The starting design was a 71-residue minibinder with four helices, and it had no well-defined modelled position on its target, a MogA/MoaB family molybdenum cofactor biosynthesis protein from Methanobrevibacter. All structures and outcomes here were computed, and none was measured in an assay.

Target sequence: MESKTTKQHQKESSNDICCGIITLSDSRNIKEDLSGDYIEKEIKSRYNLKSREIIKDEKDELLKSINDMIDKDIDVILTNGGTGLSKRDITVESVEELFEKKIDGFGEIFRHESYLEIGSGALLSRATAGVYKNCCIFSMPGSPNAVKTALNIIIDELPHIVHHAKK

Starting design: QELDAAELNFMDADELLPYLREYFGDEEFARFFGDGDDGDLSVDAYFALFDQFWEAVRAHRRRERAARRRQ

Folding the sequences together gives this model.
Amino acid sequence: MESKTTKQHQKESSNDICCGIITLSDSRNIKEDLSGDYIEKEIKSRYNLKSREIIKDEKDELLKSINDMIDKDIDVILTNGGTGLSKRDITVESVEELFEKKIDGFGEIFRHESYLEIGSGALLSRATAGVYKNCCIFSMPGSPNAVKTALNIIIDELPHIVHHAKK
Amino acid sequence: QELDAAELNFMDADELLPYLREYFGDEEFARFFGDGDDGDLSVDAYFALFDQFWEAVRAHRRRERAARRRQ
């Protein structure tokens, strides 16, 4: 009984999810967006990439990009960059204002995995996730290694997470 | 050397690439990342080069901790 329900639940988590990528950087050079390139590579191998944007570290641009992607029926938005502690780092605060439900586990697991890599420096590892208008938003630091760590946590789980976020 | 591993791990790529160029030197950096203007950067090549750098940082930190315990 339980194994049938678990198996059916996994089959109902369709790999036909649509994703968007947002890179927050004050430099706008697609040739130098290694983190965005990695996210695109991993997403395209598994799911449907509908949009990828590079924007400045500006709250208004981030909110516009998120809403434009939601209007395109994007199920998952993956943002990288803008998560530090400087004045220009607005990503975490900006997306958390939007969240109807926070996915606390993402930030917790991300810092745990970062701790295994860099020790107590993981105290500075700001990452967050949540649900906004039926879209799951995952925000992570802009380094290629941070993006790799974040995707290792979530890439296989995205269909399951999207299924639960939609009701 | 002076940079903390946490700081390096969370730099944006555009900050980290100049640092990696200085660390590995122009010749080795160009083998993986090209000459810079129109470099064909492979994300796999980036991770291979960064893994070498990261291992060196970890080895340095282990030696530093060991030296402090002997004091």

Each step edited the baseline, the best design so far. Residues are the binder's unless assigned to the target.

Step 1 combined N9D in helix 1 with Y46E in helix 4, and the variant was predicted to bind worse than the baseline. Both edits added negative charge, but with neither design reliably placed, no contact could explain the decline.

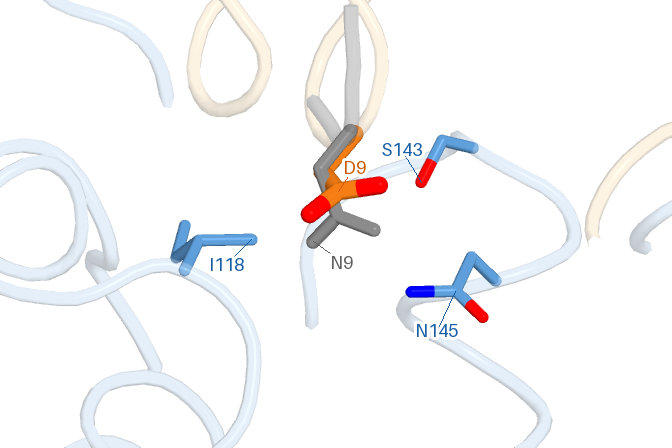
N9D near target Ile118, Ser143 and Asn145, with the old side chain gray, the new one orange and target residues blue. Only one of the repeated predictions is pictured each time, with dashes for its possible hydrogen bonds; the text goes by what most predictions agree on, which may be fewer bonds.

For step 2, A13N in helix 2 with F47T in helix 4, the computed outcome was a loss. Two nonpolar side chains became polar, and the binder's position stayed uncertain.

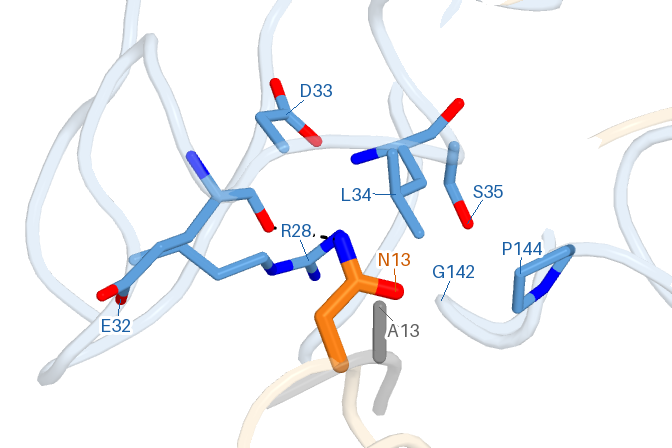
A13N near target Glu32, Leu34 and Pro144.

In step 3, L17D in helix 2 and Y46A seemed to leave predicted complex formation unaffected. Two large hydrophobic groups were removed, although a tie between unsettled designs said little about their value at an interface.

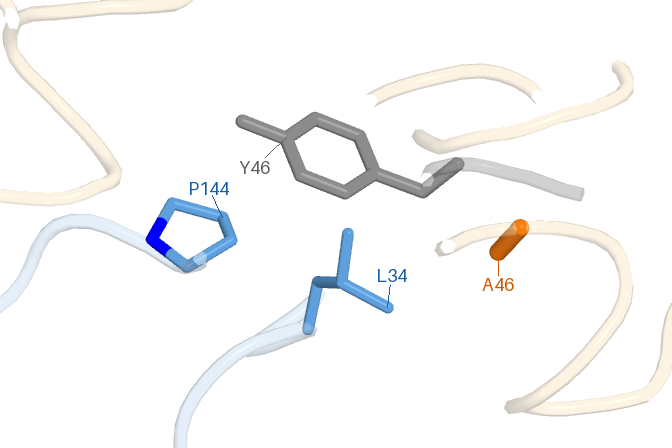
Y46A near target Leu34 and Pro144.

Step 4 brought the loop edits D12E and L41Q together with F50Y in helix 4, and the variant was expected to bind about as well as the baseline. The longer acid, new amide and added hydroxyl produced no definite docking.

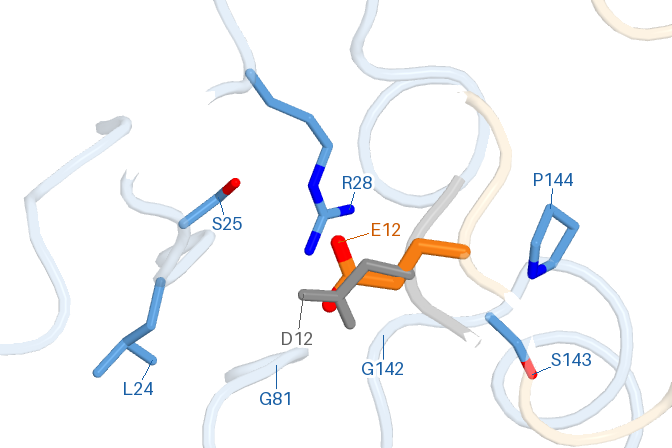
D12E near target Arg28, Gly142 and Pro144.

With Y46F and F50R in step 5, the modelled outcome was a loss. Helix 4 shed a hydroxyl and traded a ring for a positive charge, again with no dependable contacts to interpret.

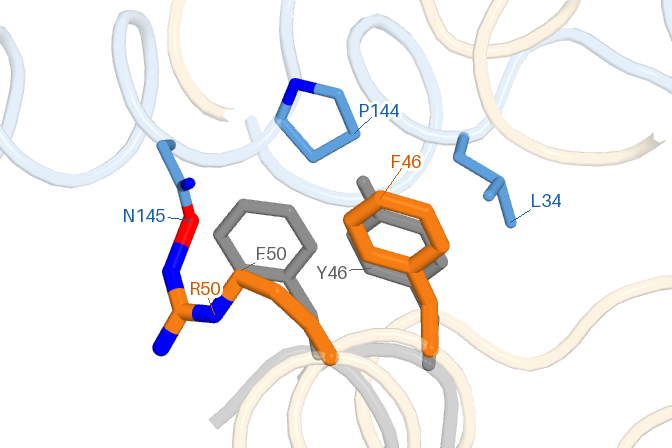
Y46F and F50R near target Leu34, Pro144 and Asn145.

In step 6, D14V in helix 2 and R61H in helix 4 strongly favored predicted complex formation. The binder now took up a definite position, with Val14 against target Glu32 and His61 against target Ile118. Removing an acid near a glutamate may have relieved repulsion, and a compact ring may have suited isoleucine better than a long, charged arginine. Their shares could not be separated, and both edits entered the baseline.

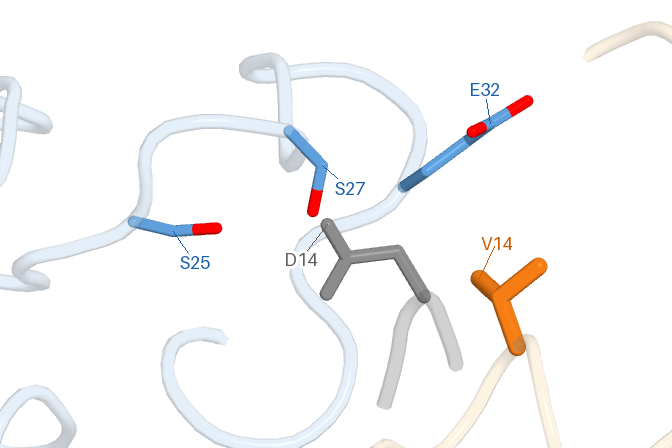
D14V near target Ser25, Ser27 and Glu32.

Step 7 paired D12S with D51W in helix 4, giving a weaker predicted binder. Asp51 had formed a salt bridge with target Lys148, whereas Trp51 lay against that lysine and target Tyr38. Phe47 lost its own contact with the lysine, although Trp54 reached target Ile118. Ser12 kept only a glancing contact with target Pro144. Losing the charge pair was a plausible cost.

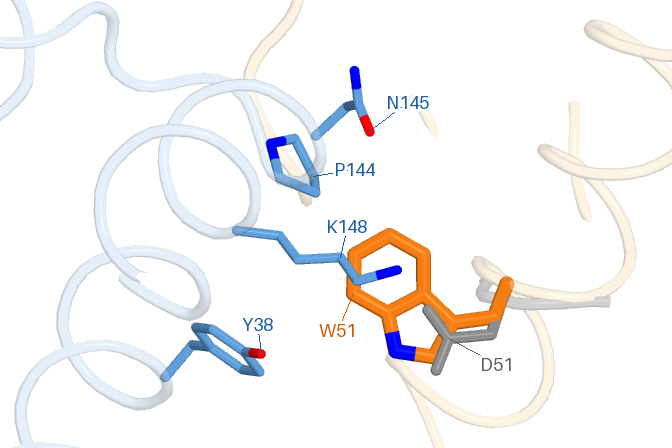
D51W near target Tyr38, Asn145 and Lys148.

For the loop edits M11F and G39A in step 8, the computed outcome was a wash. Phe11 only brushed target Ser143 and Pro144, as methionine had, and position 39 made no lasting contact as either glycine or alanine.

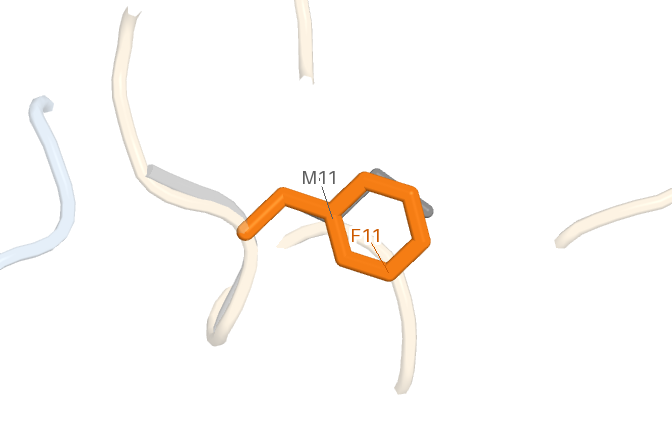
M11F, with no target residue close enough to be drawn.

In step 9, A13E, L16M and L41N strongly disfavored modelled complex formation, and the binder no longer docked reliably. Ala13 had rested on target Leu34 and Pro144, Leu16 on that proline, and Leu41 on that leucine. Bringing a charge and an amide to this nonpolar patch probably disrupted it, although no edit was tested alone.

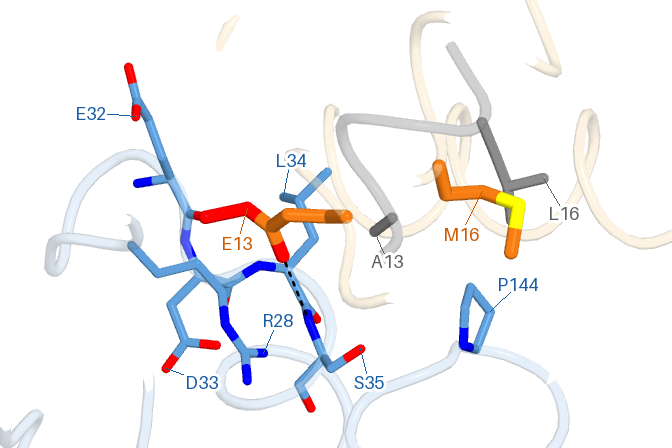
A13E and L16M near target Glu32, Leu34 and Pro144.

Step 10 joined N9D to L41H, and the variant was predicted to bind far worse, with no settled position. Asn9 had touched target Ile118 and hydrogen-bonded to target Asn145 and, through backbone, to target Ser143. Aspartate may have been costly to bury there, while histidine put a polar ring where leucine had met target Leu34.

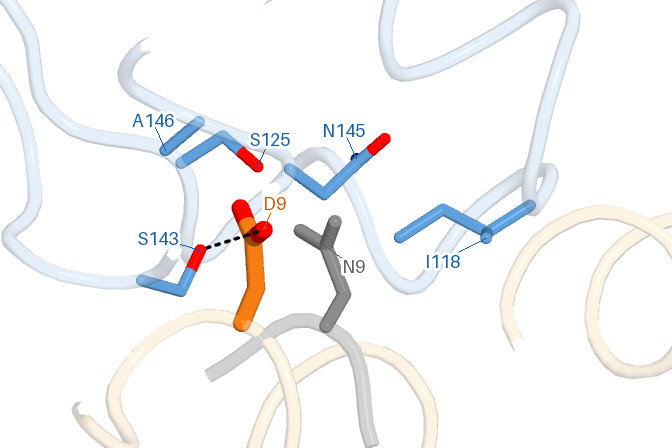
N9D near target Ile118, Ser143 and Asn145.

For N9A, G39A and L41I in step 11, the predicted outcome was a gain, and all three were carried forward. Ala9 kept the contact with target Ile118 and the backbone hydrogen bond to target Ser143. Positions 9 and 54 both lost hydrogen bonds to target Asn145, which therefore appeared dispensable, and Trp54 gained contact with target Ile118. Ile41 preserved nonpolar packing with target Leu34, and Ala39 grazed target Lys31. Since G39A had been part of an earlier tie, the other edits were likelier contributors.

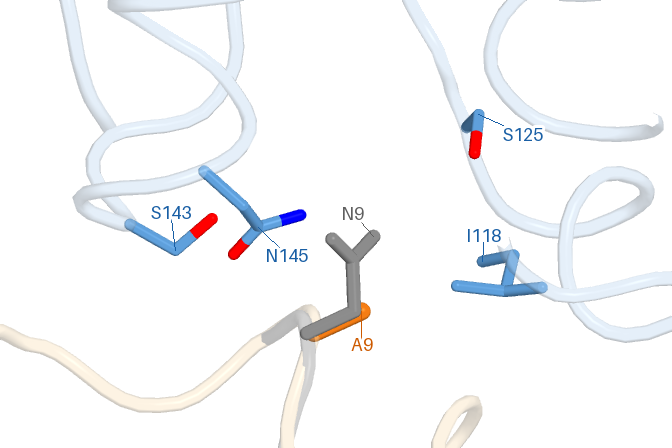
N9A near target Ile118, Ser143 and Asn145.

In step 12, the loop edit D38P and R58L in helix 4 favored computed complex formation, and both joined the baseline. Asp38 had made no stable contact, whereas Pro38 lay against target Glu32, removing another acid from that neighborhood and perhaps stiffening the loop. Leu58, like arginine, packed against target Glu117, so that contact apparently needed no positive charge. Ala39 settled onto target Lys31 and His61 gained a hydrogen bond to the backbone of target Ile118, while Val14 left target Glu32 and Trp54 left the isoleucine.

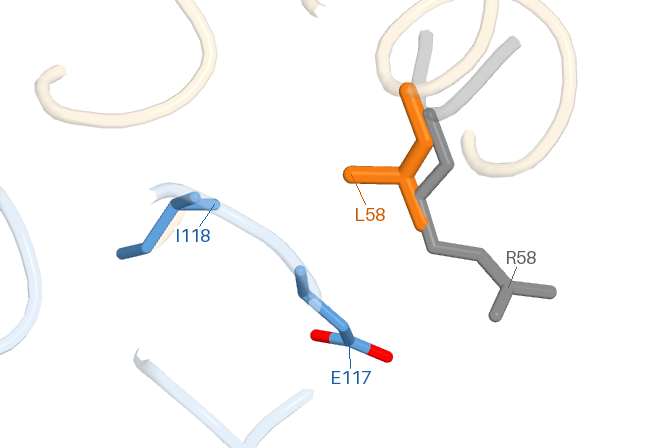
R58L near target Glu117 and Ile118.

Step 13 placed L49A, E55D and E64Q in helix 4, yielding a far weaker predicted binder. None of these positions held a persistent target contact before or after, yet His61 lost both its packing and its hydrogen bond with target Ile118. The effect was presumably indirect, perhaps through weaker internal packing or aspartate's poor helix propensity.

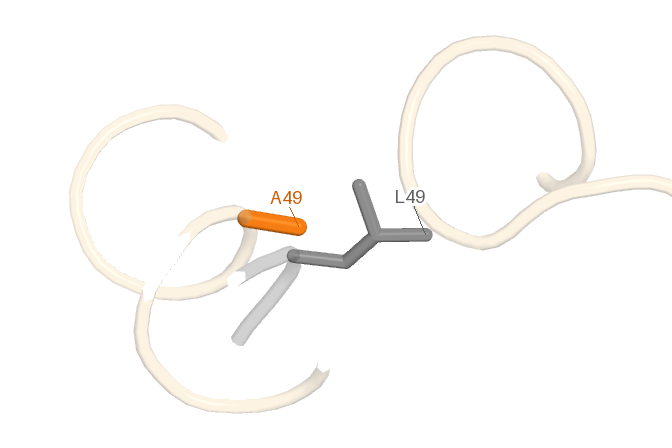
L49A, with no target residue close enough to be drawn.

With the loop edits L3F and M11F in step 14, the modelled outcome was a large loss. The binder's placement became uncertain, although Leu3 had made no regular target contact and Met11 had only skimmed target Ser143 and Pro144. Those contacts did not explain the decline.

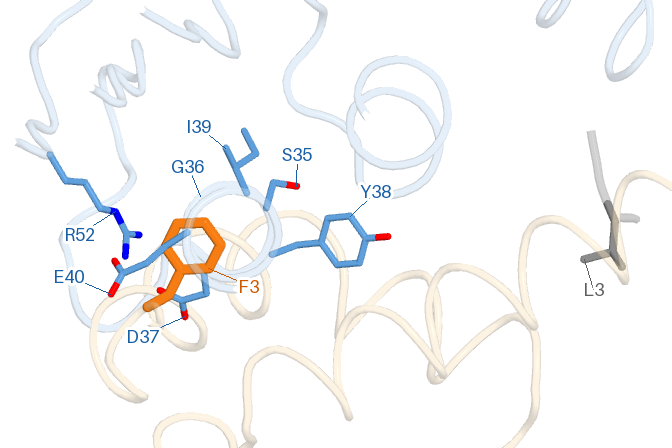
L3F near target Asp37, Tyr38 and Glu40, with the variant laid onto the baseline's pose.

In step 15, M11F and E27D in helix 3 sharply disfavored predicted complex formation. Reliable docking again disappeared. Glu27 had not engaged the target and its replacement kept the charge, which cast suspicion on the recurring phenylalanine.

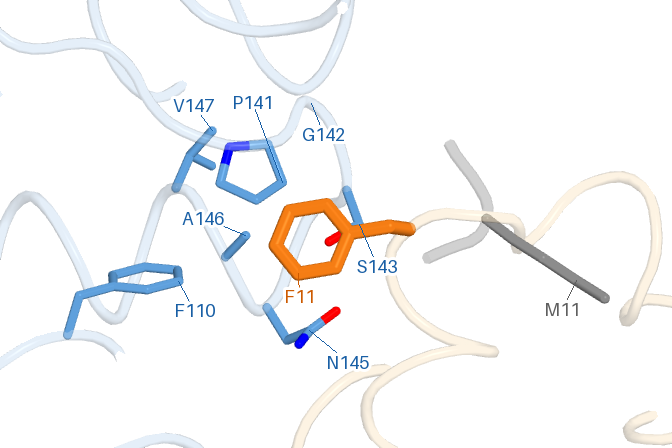
M11F near target Phe110, Pro141 and Ser143, with the variant laid onto the baseline's pose.

Step 16 combined M11F with F29Y and F32Y in helix 3, and the variant was expected to bind far worse. It too lacked a definite position, though neither helix 3 residue had held the target. M11F was common to these losses but had been tolerated in step 8, so any harm from its rigid ring apparently depended on the surrounding sequence.

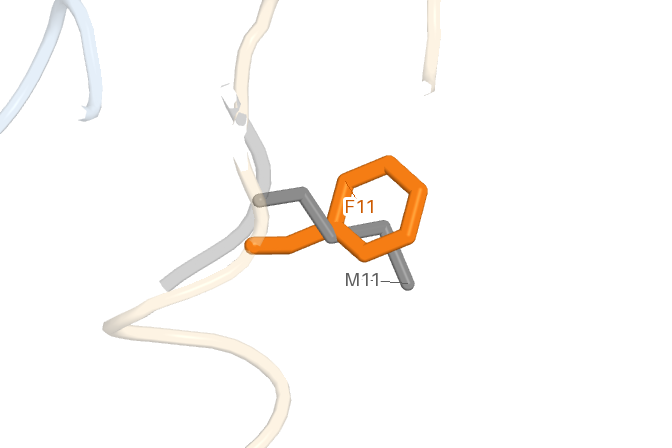
M11F, with no target residue near enough to appear.

For A6I in helix 1 and D12S in step 17, the computed outcome was a wash. Ala6 had grazed target Ile118 and Gly121, while Ile6 packed against the glycine, and Ala9 gained a backbone hydrogen bond to target Asn145. Ser12 gave up faint contacts with target Ser27, Arg28 and Gly142. Its tolerance here suggested that D51W had caused the loss in step 7.

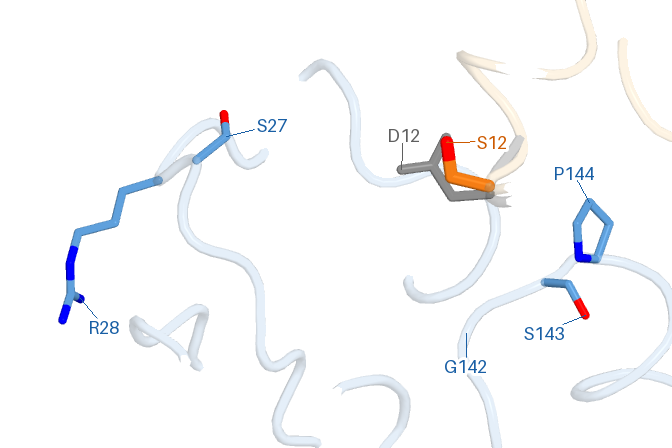
D12S near target Ser27, Arg28 and Pro144.

In step 18, F10H, A13W and the loop edit S42Y strongly disfavored modelled complex formation. Phe10 had covered target Leu124 and Ser125, but the more polar histidine retained only the leucine. Trp13 kept alanine's partners and added packing and a hydrogen bond to the backbone of target Glu32, while Tyr42, like serine, scarcely reached target Leu34. The added contacts did not compensate, perhaps because tryptophan crowded a site suited to a methyl group.

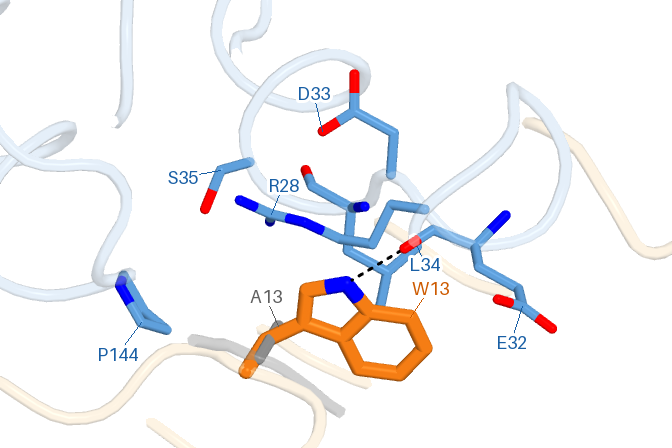
A13W near target Glu32, Leu34 and Pro144.

The best design was the one from step 12, carrying N9A, D14V, D38P, G39A, L41I, R58L and R61H. It had a well-defined modelled interface and was predicted to bind far better than the start.

Final design: QELDAAELAFMDAVELLPYLREYFGDEEFARFFGDGDPADISVDAYFALFDQFWEAVLAHHRRERAARRRQ

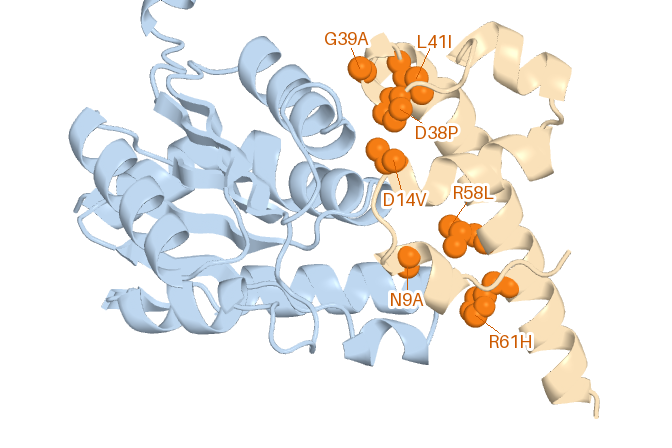
The whole final complex, with the target pale blue, the binder pale orange and side chains that differ from the start as orange spheres.

The predictions favored nonpolar cover for target Leu34 and Pro144, supplied by a small Ala13, by Leu16 and by the rings of Tyr46, Phe47 and Phe50. Val43 and Phe47 extended it to target Tyr38, while Asp44 and Asp51 paired with target Lys41 and Lys148. Target Ile118 was met by Ala5, Ala9 and the hydrogen-bonding His61, with Leu58 on target Glu117, Phe10 on target Leu124 and Trp54 on target Asn145. Near target Glu32, uncharged residues were favored at positions 14 and 38, although Asp37 remained as a possible source of repulsion.

Because edits always came in groups, the cautions were inferences. The predictions argued against an acid at position 9, polar or bulky residues at 13, polar replacements for the aliphatic residue at 41, loss of the acid at 51 and, in the later baseline, phenylalanine at 11. They also favored preserving the parts of helix 4 that lay outside the interface but appeared to hold His61 against the target.